Interviewer: The target is the growth inhibitor PemK from Sphingomonadales: MKRGDIVTIADANAGDFASKPRPALVVQTNAFLQDHDSVTVCLITSQLAGLGMFRIPIAANPDTGLFKPSEICIDKVQSVWRHRVGQRIGNASNETMFAVDQALRRWLEL

The starting antibody Fv, numbered sequentially along each chain, is: VH: QVQLVQSGAEVKKPGASVKVSCKAFGYTFTSSKIHWVRQAPGQGLEWVGWIDPKDGGTNYAQKFQGRVTMTRDTSISTAYMELSRLRSDDTAVYYCARPEGDSFGFAIWGQGTMVTVSS VL: DIQMTQSPSSVSASVGDRVTIACRASESISNNLNWYQQRPGKAPQLLIYAASKLQSGVPSRFSGSGSGTDFTLTINSLQPEDFATYYCQQLVYGRGTFGGGTKLEIK

Co-folded model of the target and the binder:
């Protein structure tokens, strides 16, 4: 697992799994991904909002592993427990990661 | 011509491991994931997992998690699938396959490798 | 993982017939469904991707339809080379699941 990977996040509240596992972009620094017990991610949604200041478009293809055109939600940056992180389904391009980096700086005022 | 060529048939005893190779020709090896699919005699197709040759990242079917290891050697454009702690019900033809373009369909398949597990 | 249910498990037909094969996903997979043909002793060959798109080199007598959970492969005017086993497959989030297969036999 590395920064820029697209992974699935399992719902830890196991009920009937009424919601699907959600795709997410790993944005945590590589230096702490191997041994840290949590992973910082941005959620990915196929519900395209069009309110795009903190929504980064990402394509549906075998490289990303997404099956619908989607948006990376910069405003949904969050930490999740490592045991909720599923296997990698794909990765974001360098171009996408550059846009994500700029949007996170703005969102976090860095 | 885009092609995947697999290693030859293997006969193994229960408890052993097998490593099947899949050599890519006619395209940039790192541009596409390699999937592995097996088929027991007279049975249907079963997805094992994929490896991304670009960085060695993997995704395994739950059934094989902990027993399968996929690797690659980019210098010889070859992907590998290793299955450990073999059982008789691991007897199957093992295929490598890849998608083409932005399609998720496996357009290119290797010829298959028969792995027989018997006492 | 998403389960794929394929029906029927076998079908007998004659050259020239029209045959339909059904595939159902346990949850919506949008149009992320592929169809394969497999002749005995051979690797599978891709026929249809994205539910309805014909792979290059595949005859136009093959067609696919459906979205969501219910999908159909149709073969119009069967030819002798079409007697094979057919599999559907989903690949949502890169994780594949195949249907159980449909064996198409000559009557």
């Amino acid at each position: 697992m590395k920064r820029g990977d697209i992974v699935t996040i399992a719902d830890a509240n196991a009920g009937d799994f009424a919601s699907k596992p959600r795709p997410a972009l790993v944005v945590q620094t590589n230096a702490f991904l191997q041994d840290h017990d949590s992973v910082t991610v941005c959620l990915i949604t196929s519900q395209l909002a069009g309110l795009g200041m903190f929504r980064i478009p990402i394509a549906a293809n075998p490289d990303t592993g997404l099956f619908k055109p989607s948006e990376i939600c910069i405003d949904k940056v969050q930490s999740v427990w490592r045991h909720r992180v599923g296997q990698r389904i794909g990765n974001a391009s360098n171009e996408t990661m550059f846009a994500v980096d700029q949007a996170l700086r703005r969102w976090l005022e860095l | 011509q885009v092609q995947l060529v697999q290693s030859g048939a293997e006969v193994k005893k229960p408890g052993a491991s097998v490593k099947v190779s899949c050599k890519a020709f006619g395209y940039t090896f790192t541009s596409s994931k390699i999937h592995w699919v097996r088929q027991a005699p007279g049975q249907g197709l079963e997805w094992v997992g994929w490896i991304d040759p670009k960085d060695g990242g993997t995704n395994y079917a739950q059934k094989f998690q902990g027993r399968v290891t996929m690797t690659r050697d980019t210098s010889i454009s070859t992907a590998y699938m290793e299955l450990s702690r073999l059982r008789s019900d691991d007897t199957a033809v093992y295929y490598c396959a890849r998608p083409e373009g932005d399609s998720f369909g496996f357009a290119i398949w290797g010829q298959g490798t028969m792995v027989t597990v018997s006492s | 993982d998403i389960q794929m249910t394929q029906s029927p498990s076998s079908v007998s037909a004659s050259v020239g017939d029209r045959v339909t094969i059904a595939c159902r996903a346990s949850e919506s997979i949008s149009n992320n469904l592929n169809w394969y043909q497999q002749r005995p002793g051979k690797a599978p060959q891709l026929l249809i991707y994205a539910a309805s798109k014909l792979q290059s080199g595949v005859p136009s007598r093959f067609s696919g339809s459906g979205s969501g959970t219910d999908f159909t492969l149709t073969i119009n005017s069967l030819q002798p080379e079409d007697f094979a086993t057919y599999y559907c497959q989903q690949l949502v989030y890169g994780r594949g699941t195949f249907g159980g297969g449909t064996k198409l036999e000559i009557k």

Designer: All structures and outcomes here are computed predictions, not measurements.

Interviewer: VH Lys33 hydrogen-bonds to the backbone of target Pro62. Should VH Lys33 to Phe be avoided?

Designer: Yes, predicted binding drops sharply, and the complex cannot be modelled reliably. A phenyl ring cannot donate that hydrogen bond, and its bulk may fit poorly.

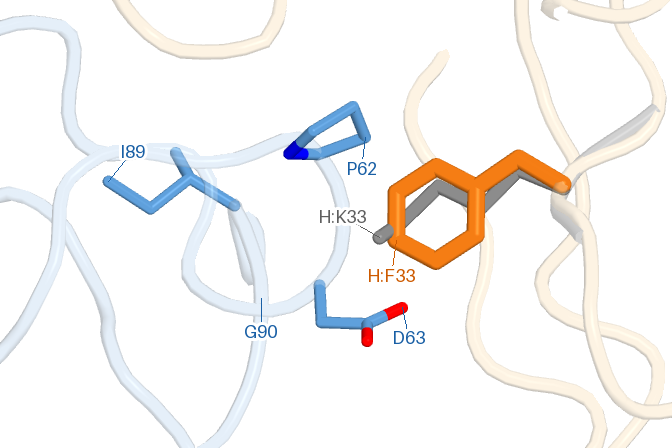
VH Lys33 to Phe laid onto the earlier pose, with the old side chain gray, the new orange, and target Pro62, Asp63, Ile89 and Gly90 blue. The close-ups each come from a single predicted structure, whose polar contacts are dashed; the text follows the consensus of the predictions, so the two can differ.

Interviewer: VH Ser103 grazes target Pro62. Does Ser103 to Met make the antibody less effective?

Designer: No, it is predicted to bind about equally well. Methionine also just brushes Pro62, while VH Phe104 gains contact with target Ala60. The starting design remains the current lead.

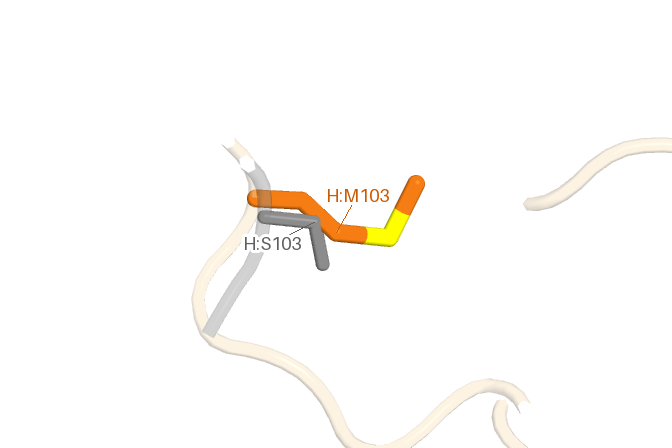
VH Ser103 to Met.

Interviewer: VL Ser28 and Ile29 lightly touch target Lys20 and Phe67, respectively. Do Ser28 to Arg and Ile29 to Val together compromise binding?

Designer: Yes, severely in the prediction, which gives no trustworthy complex. Arginine might repel Lys20, or valine might support the loop less well.

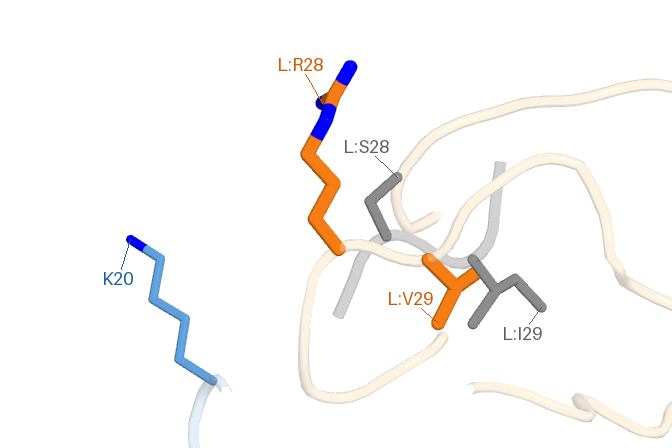
VL Ser28 to Arg and Ile29 to Val, with target Lys20.

Interviewer: At that same position near target Lys20, is VL Ser28 to Gln worse than the current lead?

Designer: No, predicted binding is about equivalent. Glutamine finds no lasting partner on the target and is not kept.

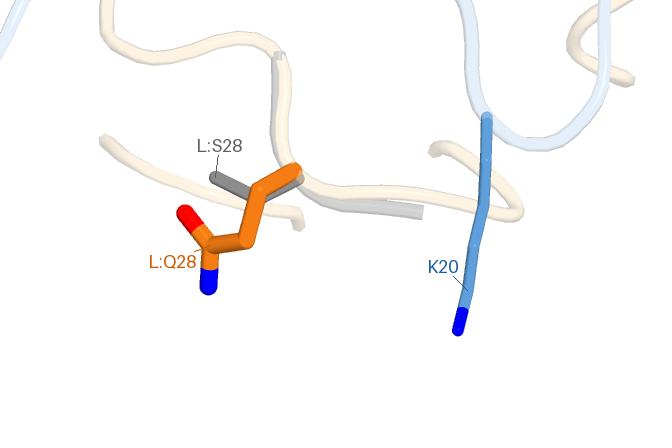
VL Ser28 to Gln, with target Lys20.

Interviewer: VH Asp55 forms salt bridges with target Lys2 and Arg88, near target Asp5, while VL Ser30 rests against target Phe67. Is Asp55 to Glu with Ser30 to Asp likely to strengthen binding?

Designer: No, it is predicted to weaken it greatly, leaving the binding mode uncertain. Glutamate's extra length may misalign the salt bridges, though either mutation could be responsible.

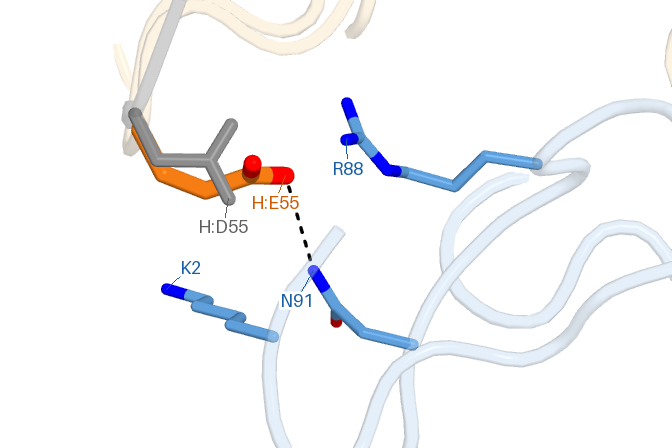
VH Asp55 to Glu, with target Lys2, Arg88 and Asn91.

Interviewer: VH Gly101 skims target Pro62, and VL Tyr93 lies against target Thr8, Pro23, Leu66, Phe67 and Ile89. Is the effect of Gly101 to Leu with Tyr93 to Pro positive, negative or null?

Designer: Strongly negative for predicted affinity, with no dependable structure. Proline probably leaves that largely hydrophobic patch uncovered, and leucine may crowd its own loop.

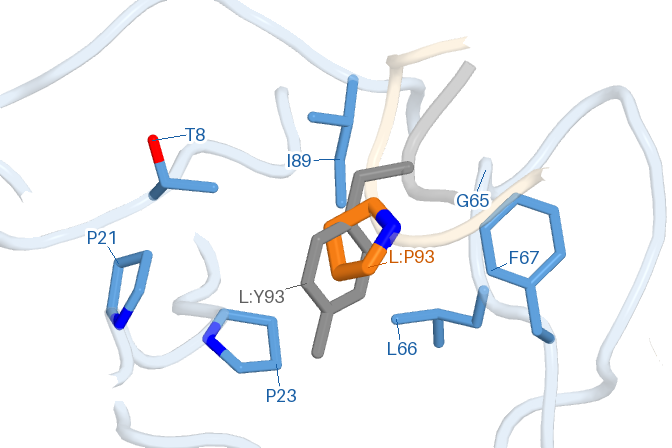
VL Tyr93 to Pro, with target residues including Thr8, Pro23, Phe67 and Ile89.

Interviewer: VH Asp102 sits against target Asn61, while VL Asn31 has no consistent contact. Should Asp102 to Gly with Asn31 to Asp be avoided?

Designer: Not necessarily; the pair is predicted to be roughly neutral, though it is not kept. Glycine only brushes target Asn61 and Pro62, and VL Asp31 stays unengaged, suggesting VH Asp102 contributes little.

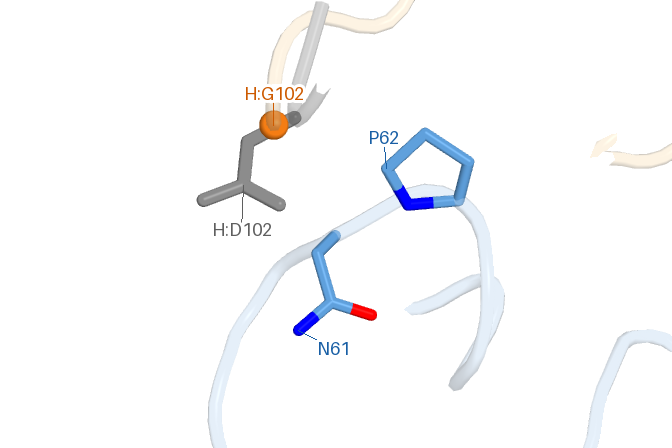
VH Asp102 to Gly, with target Asn61 and Pro62.

Interviewer: VL Ser30 touches target Phe67, and VL Tyr93 covers the hydrophobic patch. Does Ser30 to Asp with Tyr93 to Trp make binding less effective?

Designer: No, it is predicted to be more effective, and this becomes the current lead. Aspartate keeps Phe67 and forms a salt bridge with target Lys68. Tryptophan gains target Pro21 and loses Leu66. Its broader ring may suit the patch, but the charge pair could also help.

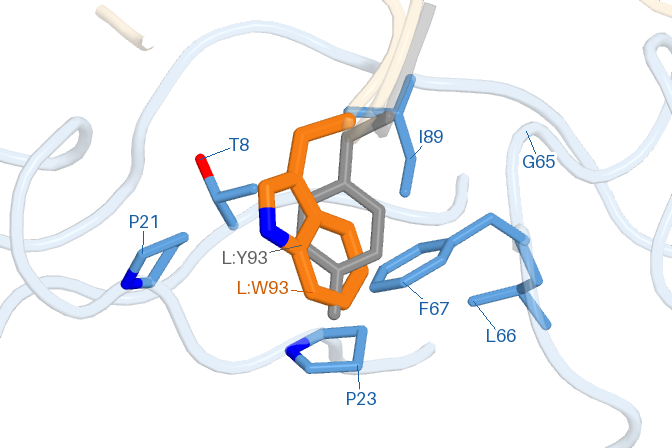
VL Tyr93 to Trp, with target residues including Pro21, Pro23, Phe67 and Ile89.

Interviewer: VH Lys33 holds the target Pro62 backbone, and VL Trp93 spans that patch. Does Lys33 to Arg with Trp93 to Tyr compromise binding?

Designer: Yes, predicted binding falls steeply. Arginine hydrogen-bonds to the backbones of target Pro62, Asp63 and Ile89, but approaches target Arg88. Tyrosine loses target Pro21, and VH Asp55 loses its packing against target Lys2. Repulsion between the arginines and the smaller ring may outweigh the added bonds.

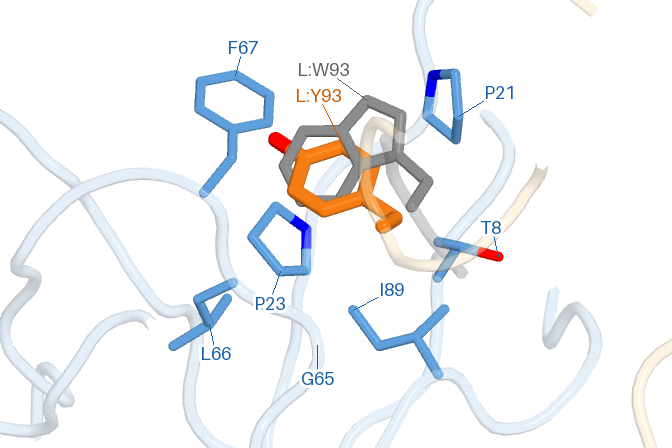
VL Trp93 to Tyr, with target residues including Pro21, Pro23, Phe67 and Ile89.

Interviewer: VH Asp52 forms a salt bridge with target Arg88. Is the Asp52 to Pro design worse than the current lead?

Designer: Yes, far worse in predicted binding, with no convincing placement on the target. Proline removes the charge that pairs with Arg88 and may also distort the loop.

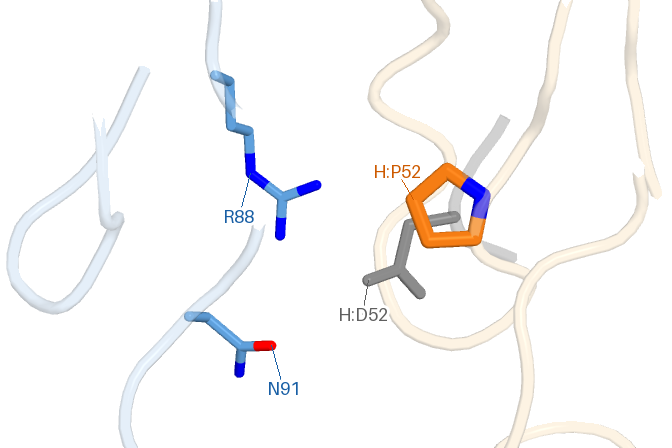
VH Asp52 to Pro, with target Arg88 and Asn91.

Interviewer: Is VH Asp52 to Gly, at that salt bridge, likely to strengthen binding when combined with VH Gly101 to Tyr, beside target Pro62?

Designer: No, much weaker binding is expected, and the arrangement is unresolved. Losing the bridge is again a plausible cause, though tyrosine's bulk may contribute.

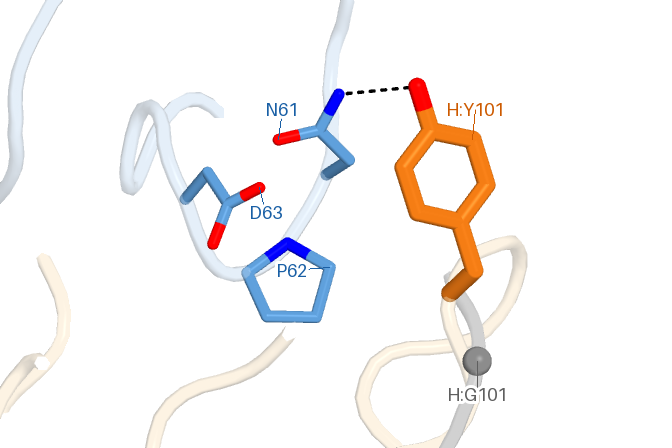
VH Gly101 to Tyr, with target Asn61, Pro62 and Asp63.

Interviewer: VH Phe104 leans on target Asn61, Pro62 and Gly65, while VL Glu27 has no regular partner. What effect does Phe104 to Asn with Glu27 to Leu have on affinity?

Designer: A negative one, as computed. Asparagine lets go of the target, leucine merely grazes target Ala18 and Ser19, and VH Asp55 loses packing with target Lys2. The missing aromatic surface is the likelier cause.

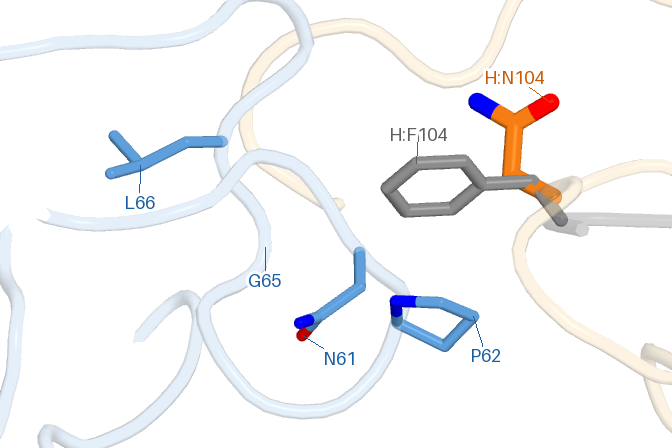
VH Phe104 to Asn, with target Asn61, Pro62, Gly65 and Leu66.

Interviewer: VH Pro99 contacts target Pro62, and VL Asp30 touches target Phe67 and pairs with Lys68. Should Pro99 to Asn with Asp30 to Ser be avoided?

Designer: No, predicted binding rises, making this the current lead. Asparagine still meets Pro62, and serine touches Phe67 and Lys68 without the salt bridge. VH Asp55 also loses packing with target Lys2. These contacts don't explain the gain, but the Lys68 bridge appears dispensable.

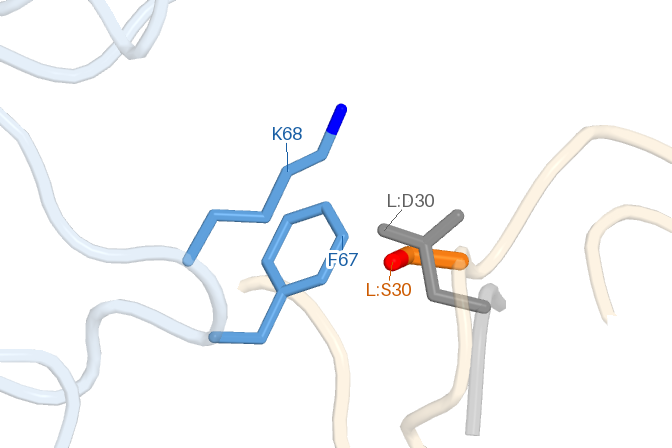
VL Asp30 to Ser, with target Phe67 and Lys68.

Interviewer: With VL Ser30 against target Phe67 and Lys68, and VL Trp93 on the hydrophobic patch, does Ser30 to Ala with Trp93 to Ile make binding less effective?

Designer: Yes, far less by prediction, and no reliable complex emerges. Isoleucine is hydrophobic but probably cannot replace a broad, flat ring. Alanine's share is unknown.

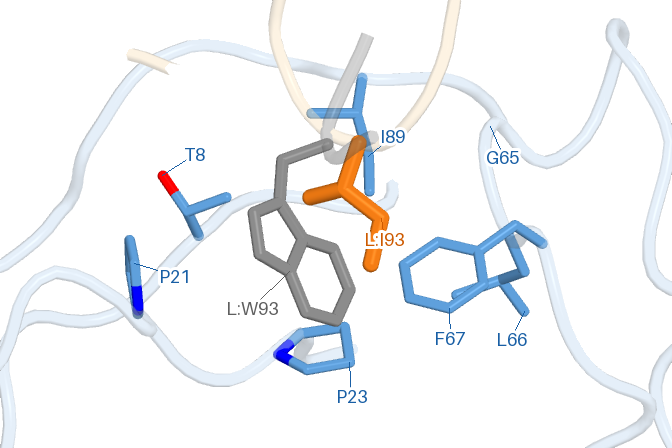
VL Trp93 to Ile, with target residues including Pro21, Pro23, Phe67 and Ile89.

Interviewer: VL Gly94 just reaches target Gly65 and Ile89. Does Gly94 to Met compromise binding?

Designer: No, it is a predicted improvement and becomes the current lead. Methionine nestles against target Pro62, Gly65 and Ile89, probably filling space that glycine leaves empty. Elsewhere, VH Lys54 gains a hydrogen bond to target Asn91, VH Asn59 loses one to target Gln87, and VL Val92 leaves target Phe67.

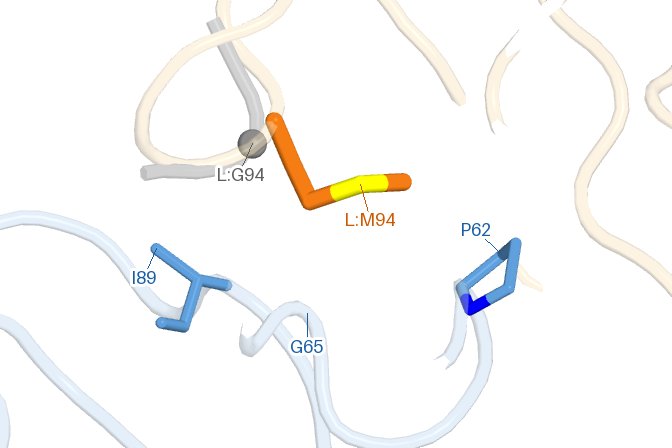
VL Gly94 to Met, with target Pro62, Gly65 and Ile89.

Interviewer: VH Ser103 still only skims target Pro62. Is Ser103 to Asn worse than the current lead?

Designer: No, modelled binding is about the same, and serine stays. Asparagine makes similarly faint contact, while VH Asp102 slips off target Asn61. Like methionine here, it seems too peripheral to matter.

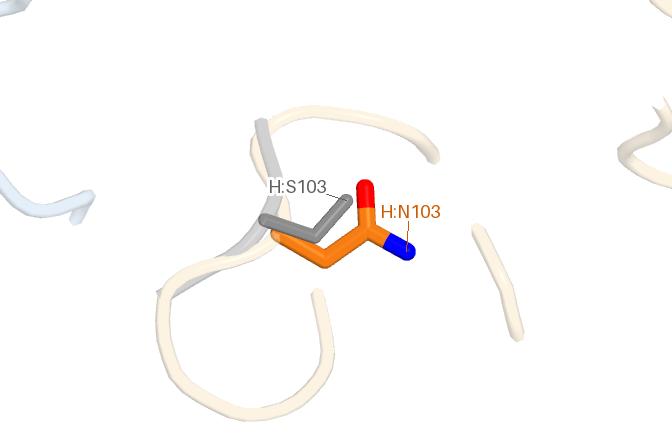
VH Ser103 to Asn.

Interviewer: VH Asp52 pairs with target Arg88, while VH Asn59 hydrogen-bonds to that arginine's backbone and touches target Gln87. Is Asp52 to Ile with Asn59 to Tyr likely to strengthen binding?

Designer: No, it is predicted to be far weaker, with no credible binding mode. Both mutations probably loosen the hold on Arg88, though their effects cannot be separated.

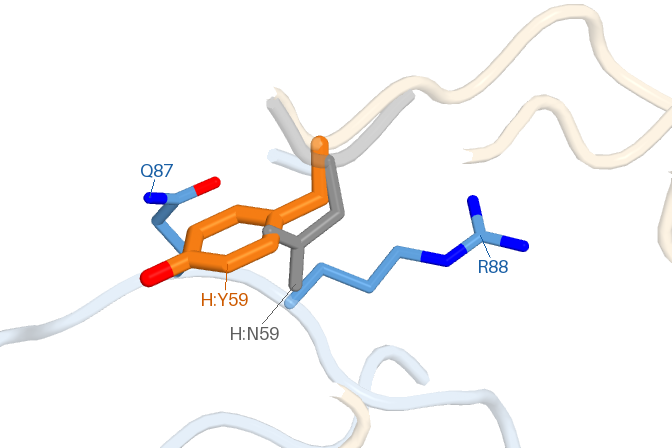
VH Asn59 to Tyr laid onto the earlier pose, with target Gln87 and Arg88.

Interviewer: Which design is best overall?

Designer: The one carrying VH Pro99 to Asn, VL Tyr93 to Trp and VL Gly94 to Met. Its interface is confidently modelled, and it is predicted to bind far better than the start: VH: QVQLVQSGAEVKKPGASVKVSCKAFGYTFTSSKIHWVRQAPGQGLEWVGWIDPKDGGTNYAQKFQGRVTMTRDTSISTAYMELSRLRSDDTAVYYCARNEGDSFGFAIWGQGTMVTVSS VL: DIQMTQSPSSVSASVGDRVTIACRASESISNNLNWYQQRPGKAPQLLIYAASKLQSGVPSRFSGSGSGTDFTLTINSLQPEDFATYYCQQLVWMRGTFGGGTKLEIK

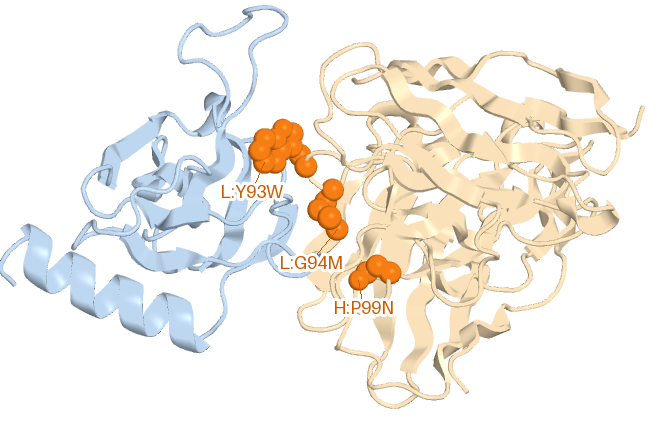
The final complex, with the target pale blue, the antibody pale orange and the changed side chains as orange spheres.

Interviewer: What does this target want from a binder?

Designer: The predictions favor nonpolar packing beside a polar grip on target Arg88. For packing, they favor a broad aromatic such as tryptophan at VL 93, over target Thr8, Pro21, Pro23 and Ile89, and a flexible hydrophobic residue at VL 94, where methionine gives the only gain traced to a single mutation. Around target Pro62, they favor keeping aromatic VH Phe104 and the hydrogen-bond donor VH Lys33. VH Asn99 is supported only together with VL Ser30.

For the grip, they favor short acidic side chains at VH 52 and 55, with VH Asn59 bonding to the target backbone. VH 102 and 103 look tolerant of the mutations tried.

The predictions argue against removing the charge at VH 52 or the rings at VL 93 and VH 104. Bulk at VH 101 and arginine near the target's positive charges also look risky, although these warnings rest largely on paired mutations.